# Changing a nanobody against a DUF4351 domain-containing protein

Target, a DUF4351 domain-containing protein from Poribacteria bacterium: MAKSMADVLREEGIKRGREEGKAQAKRENIIKLLQIRFENVPETVTQKVKRIRSLSRLNSLFEKAASIDSLDDFDE

Starting nanobody, numbered sequentially along the chain: QVQLQESGGGLVQAGGSLRLSCAVSGITSPPHAMYWYRQAPGKQRELVAIISKNLVPAYADSAKGRFTISRDNTKNTVYLQMDNLKPEDTAVYYCNAELNGRQYWGQGTQVTVSS

Folding the sequences together gives this model.
């Protein structure tokens, strides 16, 4: 049975929602990692992370959060 | 002096399980955080998991759902339970302890996953 236009739109909506869920999970994971490592994570840092939309950038920041010596080195 | 000793590495078939341990000596209080990293040949060292002294964990995407970090603060030992192992998990696994704003590294233990 051929795909309808409604099936195509539904599949696109599921895919977009999955990608947005991955980005939100990564933002939360980065913030959690920083909170594990540093006693006080300023709201300015957490808000910067919450504004990032790119999964590629979020993946890079996760590795950076694990390796930096101080929050002053957490760029972006 | 602070020393970390990893154990439990070895050769295992794909789909199998392995449990790594790392004991920390030369300390007077539990480390602030303990980590597992890994480095495969030709690749950069990457975080696998971290756990706070309050037993709060975080995982890299590659570890979620298959690996479990835990620690025993009375033994100053961190563990990595690795399940459903895949050939791409083949690497040297390094223990790291964060204490007094400094990070201390173990020598690493080899994990080899064959198909």

All structures and binding outcomes here are computed predictions, with no affinity measurements behind them.

## E98Q

Does E98Q improve binding to the target? No, predicted binding is about the same, so the starting design remains the current lead. In the binder's CDR3, E98 forms a salt bridge with target R37, whereas glutamine hydrogen-bonds to that residue's backbone. A neutral polar contact seems able to stand in for the charge pair.

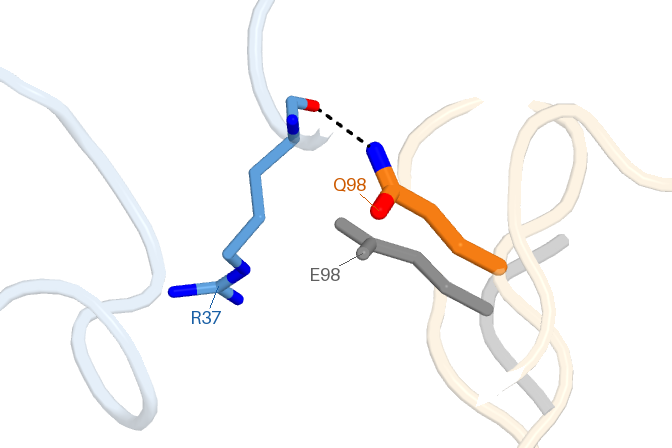
E98Q beside target R37, with the old side chain gray, the new one orange and target residues blue. Dashes in these pictures mark polar contacts in a single prediction; the text counts only contacts that most of the models share.

## Y59M+E98R

Does Y59M+E98R gain or lose affinity? It is predicted to lose a great deal, and no reliable pose emerges. In the current lead, CDR2 residue Y59 makes a backbone hydrogen bond to target N29, and E98 pairs with target R37. Arginine at 98 could turn that attraction into repulsion, though Y59M may also contribute.

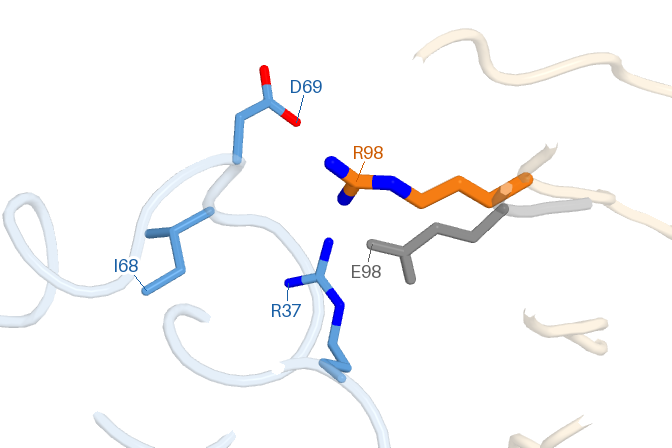
E98R with target R37, I68 and D69.

## H32I+V56W

Would H32I+V56W be preferred over the current lead? No, the lead is predicted to bind better. Its CDR1 residue H32 rests against target R37 and hydrogen-bonds to the backbone of target I36 and R37. Isoleucine has no polar side-chain atoms and only grazes them. In CDR2, tryptophan trades valine's contact with target I36 for one with target K32, while binder A60 loses touch with target F62.

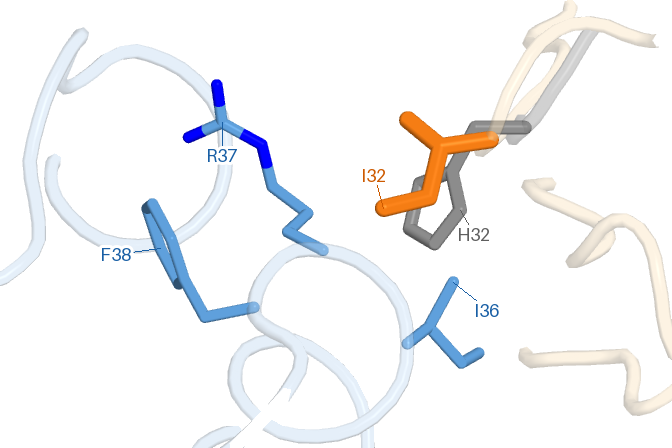
H32I with target I36, R37 and F38.

## H32L+P57E

Is H32L+P57E favourable for binding? No, it is predicted to be unfavourable. Leucine still lies against target R37 but lacks histidine's hydrogen bonds. Glutamate at CDR2 position 57 keeps the backbone hydrogen bond that proline makes to target K32, so the visible loss is at binder position 32.

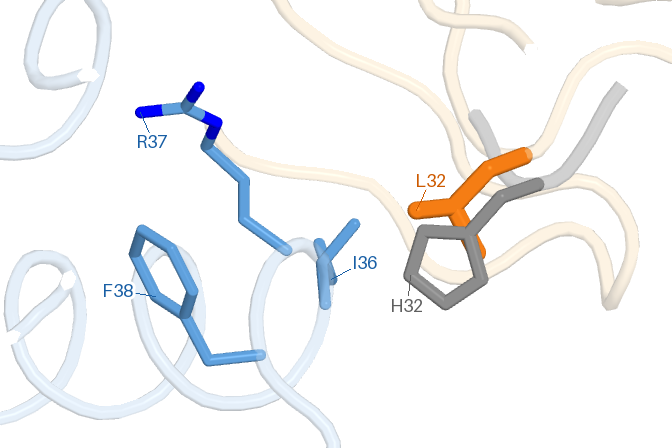
H32L with target I36, R37 and F38.

## V56P+Y59L

How does V56P+Y59L fare against the current lead? It fares far worse in the prediction, with no trustworthy placement on the target. The lead's V56 contacts target I36, and its Y59 backbone bonds to target N29. Proline's restricted backbone might distort CDR2, but its effect cannot be separated from the loss of the tyrosine ring.

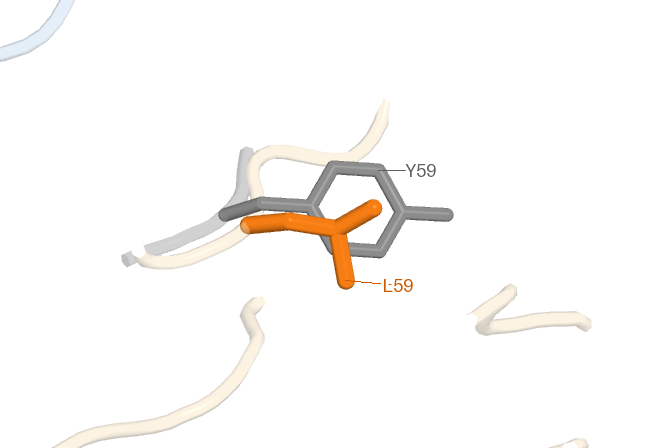
Y59L laid onto the earlier design's pose, with no target residue close enough to draw.

## H32E+I50M

Is H32E+I50M deleterious to binding? Yes, severely so by prediction, and the binding pose is uncertain. The pair replaces both the hydrogen-bonding histidine and CDR2 residue I50, which nestles against target L33 and I36. Flexible methionine may fit that hydrophobic patch less well, and any attraction between the new glutamate and target R37 is apparently not enough.

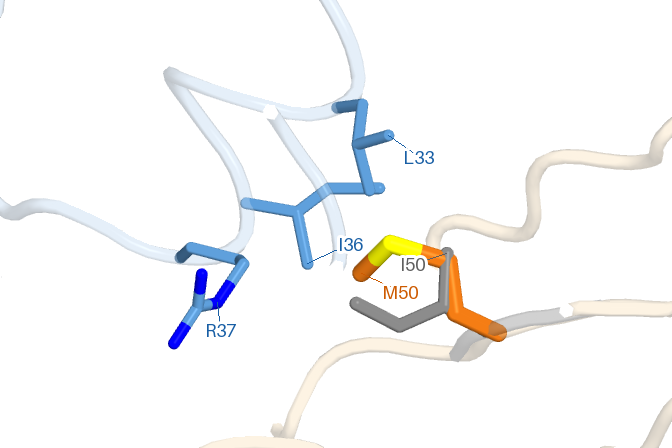
I50M laid onto the earlier design's pose, with target L33, I36 and R37.

## H32N+V56I

Does H32N+V56I improve binding? No, the prediction is a regression. Isoleucine preserves valine's contact with target I36, but asparagine makes no lasting contact where histidine engaged target I36 and R37. Polarity alone seems insufficient at binder position 32, where the ring's shape and reach may also matter.

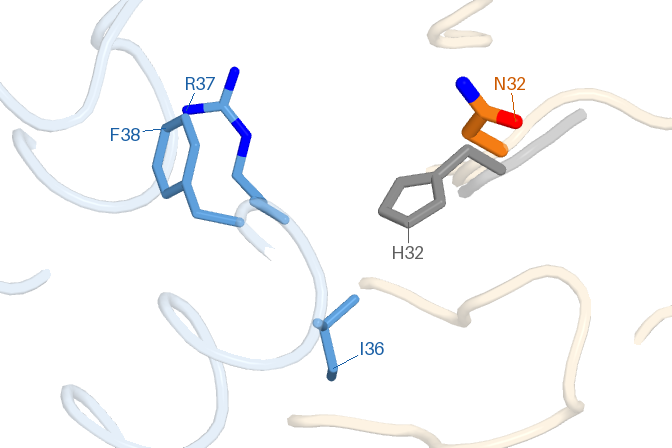
H32N with target I36, R37 and F38.

## A33W+E98S

Does A33W+E98S gain or lose affinity? Predicted affinity falls sharply, and the complex cannot be modelled with confidence. CDR1 residue A33 only brushes target I36, and tryptophan may be too large for that space. Serine also gives up the salt bridge to target R37 and has less reach than the tolerated glutamine.

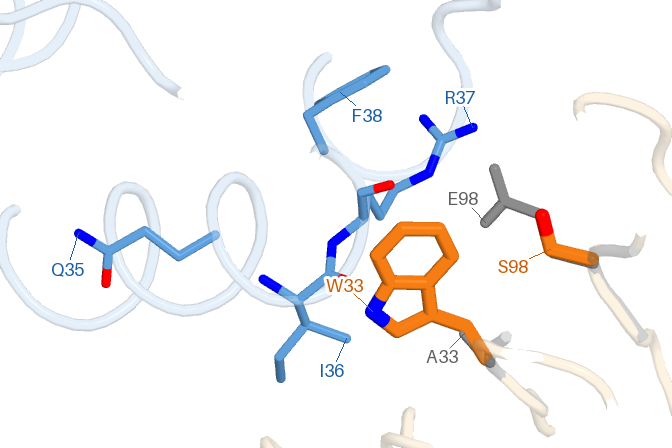
A33W+E98S laid onto the earlier design's pose, with target Q35, I36, R37 and F38.

## H32L+V56I

Would H32L+V56I be preferred over the current lead? No, the lead is predicted to bind far better, and the candidate finds no dependable pose. Both new side chains are hydrophobic, and leucine cannot reproduce histidine's bonds to the target backbone. Each change has appeared in a milder loss, and the contacts do not explain why this pairing does so much worse.

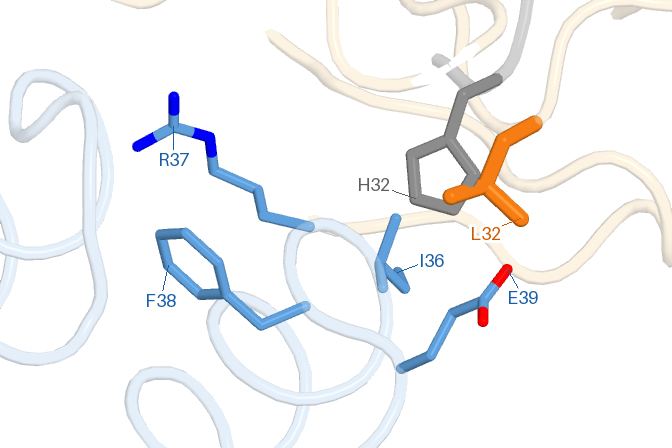
H32L with target I36, R37, F38 and E39.

## S52L+Y59H

Is S52L+Y59H favourable for binding? No, it is predicted to be strongly unfavourable, with its position on the target unresolved. CDR2 residue S52 sits at the edge of target I36, where leucine might crowd the interface. Histidine could in principle keep Y59's backbone bond to target N29, so the cause is unclear.

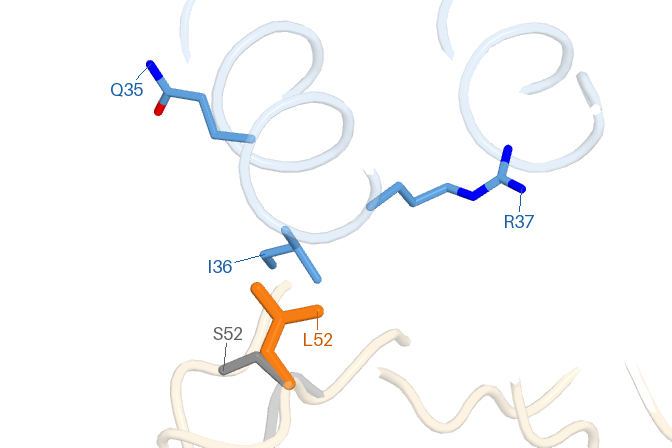
S52L laid onto the earlier design's pose, with target Q35, I36 and R37.

## H32S+A33M

How does H32S+A33M fare against the current lead? Its computed binding is far worse, and no convincing pose appears. Serine may be too short to replace histidine's contacts with target I36 and R37, while methionine adds bulk where alanine just skims target I36. Either could unsettle CDR1.

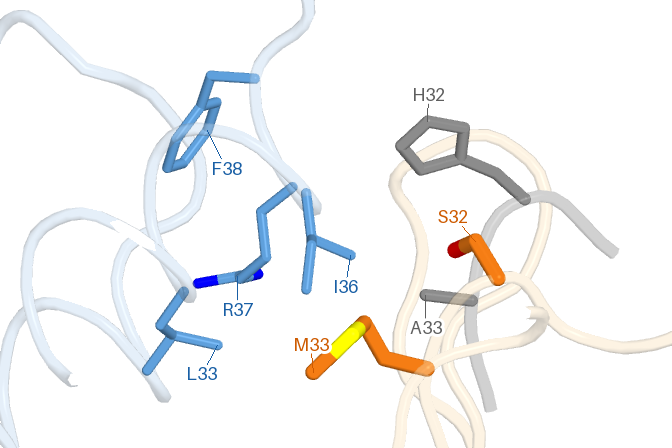
H32S+A33M with target L33, I36, R37 and F38.

## A58V

Is A58V deleterious to binding? No, it is predicted to be advantageous, and this candidate becomes the current lead. Alanine at this CDR2 position hardly reaches target N29, K32 and I36, whereas valine fits against target N29, K32 and F62. Its branched side chain probably fills spare room between the target's helices. The gain comes even though binder V56 loses its contact with target I36 and binder Y59 its backbone bond to target N29.

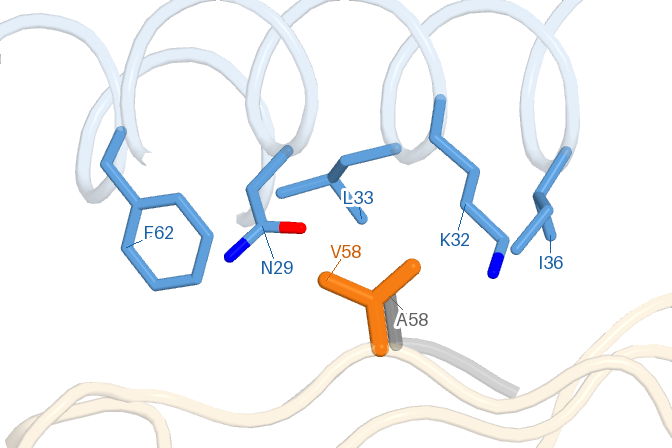
A58V with target N29, K32, L33, I36 and F62.

## H32Y+L99I

Does H32Y+L99I improve on the current lead? No, a large regression is predicted. Tyrosine keeps a hydrogen bond to the backbone of target I36 and leans on target I36 and E39, but abandons target R37. Binder E98 also loses its salt bridge to that arginine, while binder V58 picks up target L33. CDR3 position 99 has no steady contact before or after, so the weakened hold on target R37 is the likelier cause.

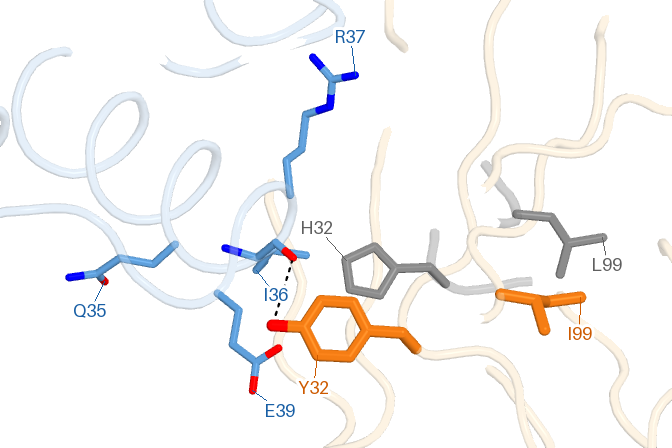
H32Y+L99I with target Q35, I36, R37 and E39.

## L99I+Q103R

Does L99I+Q103R gain or lose affinity? It gains predicted affinity and becomes the current lead, with A58V retained. In CDR3, Q103 makes only glancing contact with target R37 and A66. The longer arginine hydrogen-bonds to the backbone of target A66, although it brings positive charge near target R37. Binder Y37 loses its own bond to that backbone, and binder V56 regains target I36. I99 still makes no steady contact but could shape the loop, so the credit belongs to the pair.

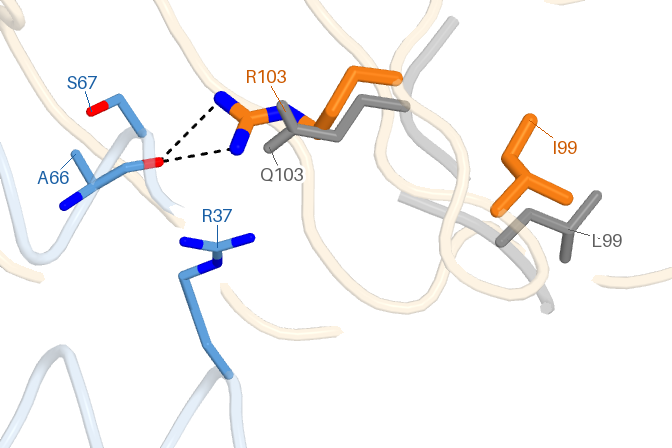
L99I+Q103R with target R37, A66 and S67.

## Y59K+E98D

Would Y59K+E98D be preferred over the current lead? No, the lead is predicted to bind far better. Lysine, like tyrosine, only grazes target N29 and F62. Aspartate keeps glutamate's charge but loses the salt bridge to target R37, suggesting that reach matters at binder position 98. Binder L47 also loses a backbone bond to target E63, and contacts gained by binder Y35, Y37 and V56 do not compensate.

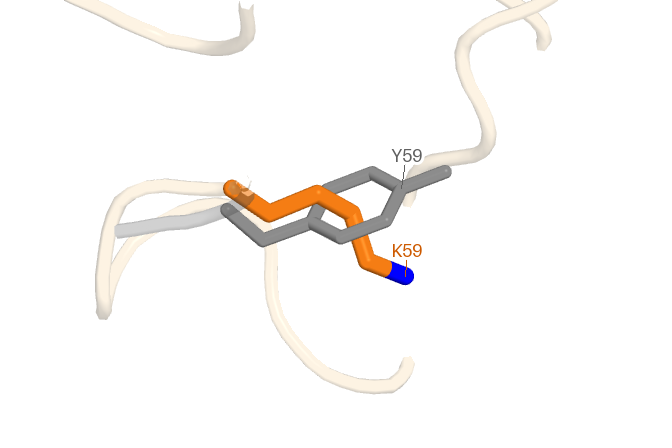
Y59K, with no target residue close enough to draw.

## Y35R+S52G

Is Y35R+S52G favourable for binding? No, it is predicted to be highly unfavourable. CDR1 residue Y35 hydrogen-bonds to target R37. Arginine instead bonds to the backbone of target A66 and presses against target R37, where like charges may repel. Glycine gives up most of the contact that S52 now makes with target I36. Binder R103 gains a salt bridge to target D69, but the bonds from binder H32 to target I36 and binder L47 to target E63 disappear.

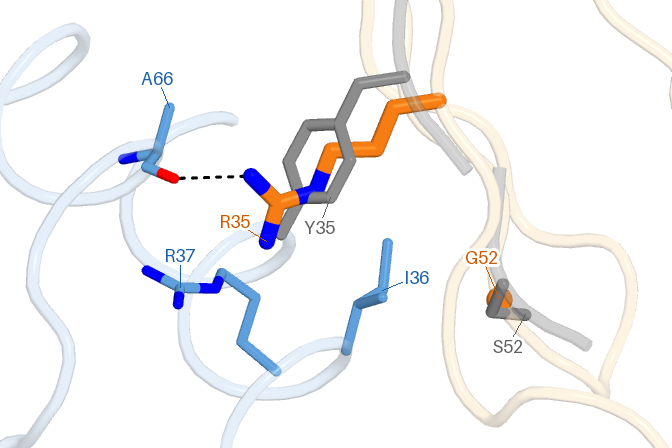
Y35R+S52G with target I36, R37 and A66.

## I50K+P57I

How does I50K+P57I fare against the current lead? It is predicted to fare far worse, without a reliable bound pose. Binder I50 lies against target L33, a greasy neighbour that would poorly accommodate lysine's charge. Binder P57 has little contact with target K32 in this lead, but replacing it could alter the shape of CDR2.

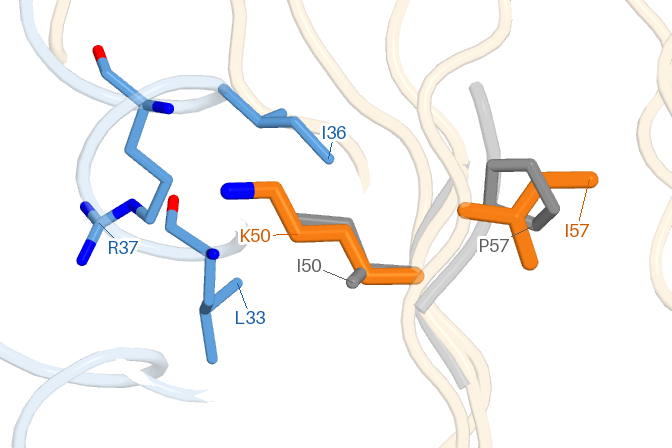
I50K+P57I laid onto the earlier design's pose, with target L33, I36 and R37.

## V58M+R103Q

Is V58M+R103Q deleterious to binding? Yes, the predicted loss is large. Methionine keeps valine's contacts and adds target L33, while the return to glutamine removes the hydrogen bond to target A66. Binder H32 and L47 gain some packing, but binder S52 loses target I36 and L47 loses its backbone bond to target E63. Extra packing does not guarantee a better fit, though neither change can be blamed alone.

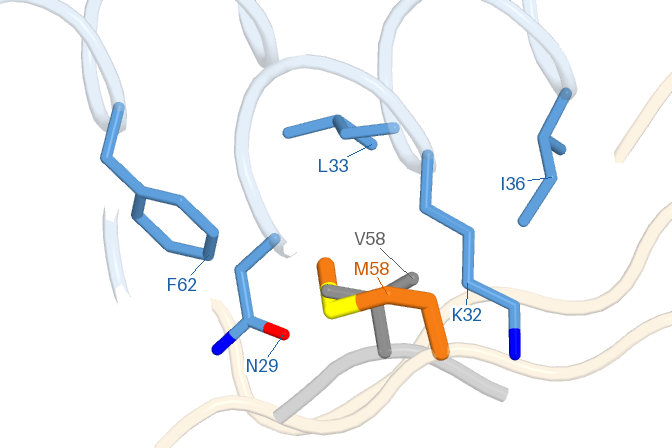
V58M with target N29, K32, L33, I36 and F62.

## Y35L+G101R

Does Y35L+G101R improve binding? Yes, an improvement is predicted, and both changes join the current lead. Leucine gives up tyrosine's hydrogen bond and only skims target R37. In CDR3, arginine just reaches target E39, where glycine had no steady contact.

Around them, binder I50 gains contact with target R37, binder L47 with target L33, and binder Y37 bonds again to the backbone of target A66. Binder H32 and V56 lose their respective bond and contact with target I36, and L47 loses its bond to target E63. The benefit may come from this resettling, since the new side chains' own contacts explain little.

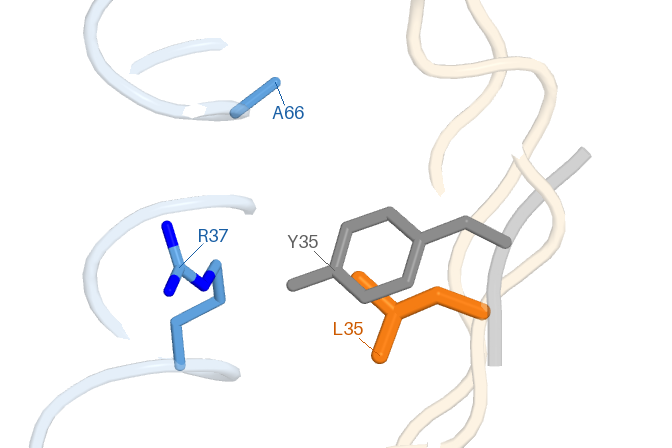
Y35L with target R37 and A66.

## What this target wants from a binder

The best design overall carries Y35L+A58V+L99I+G101R+Q103R. It has a confidently modelled interface and is predicted to bind far better than the start.

Final sequence: QVQLQESGGGLVQAGGSLRLSCAVSGITSPPHAMLWYRQAPGKQRELVAIISKNLVPVYADSAKGRFTISRDNTKNTVYLQMDNLKPEDTAVYYCNAEINRRRYWGQGTQVTVSS

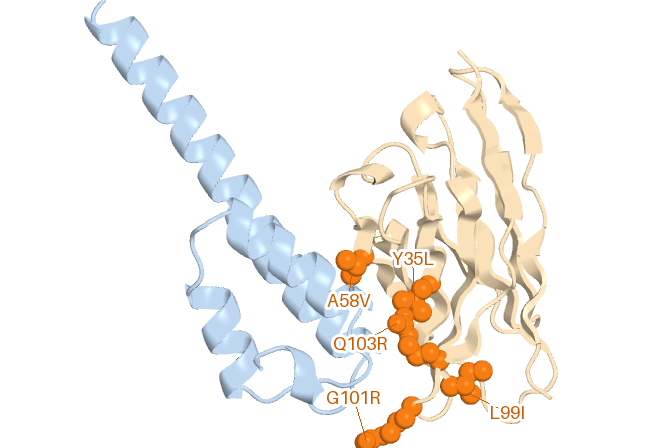
The final complex, with the target pale blue, the binder pale orange and side chains that differ from the start as orange spheres.

The predictions favor hydrophobic cover for the target's helical face. Binder L47, I50, V58 and A60 together cover target L33, I36 and F62, flanked by binder S52 at target I36 and binder V56 at target K32. Valine at binder position 58 is the only change shown to help on its own.

They also favor a firm hold on target R37. Binder H32 offers both a ring and a hydrogen bond to the backbone, and every candidate replacing it does worse, although always with a second change. Binder position 98 appears to need a long polar side chain, either glutamate or glutamine. Leucine at binder position 35 and arginines at 101 and 103 are supported only as parts of their pairs.

In the framework, binder Y37 bonds to the backbone of target A66 and binder D61 forms a salt bridge with target K26, though neither is varied here. Like charges are not always prohibitive, since binder E46 remains near target E63 and binder R103 near target R37.

With the caution that these all come from paired changes, the predictions argue against shorter or positive side chains at binder position 98, arginine at 35, lysine or methionine at 50, added bulk at 33, 52 or 56, and replacing Y59.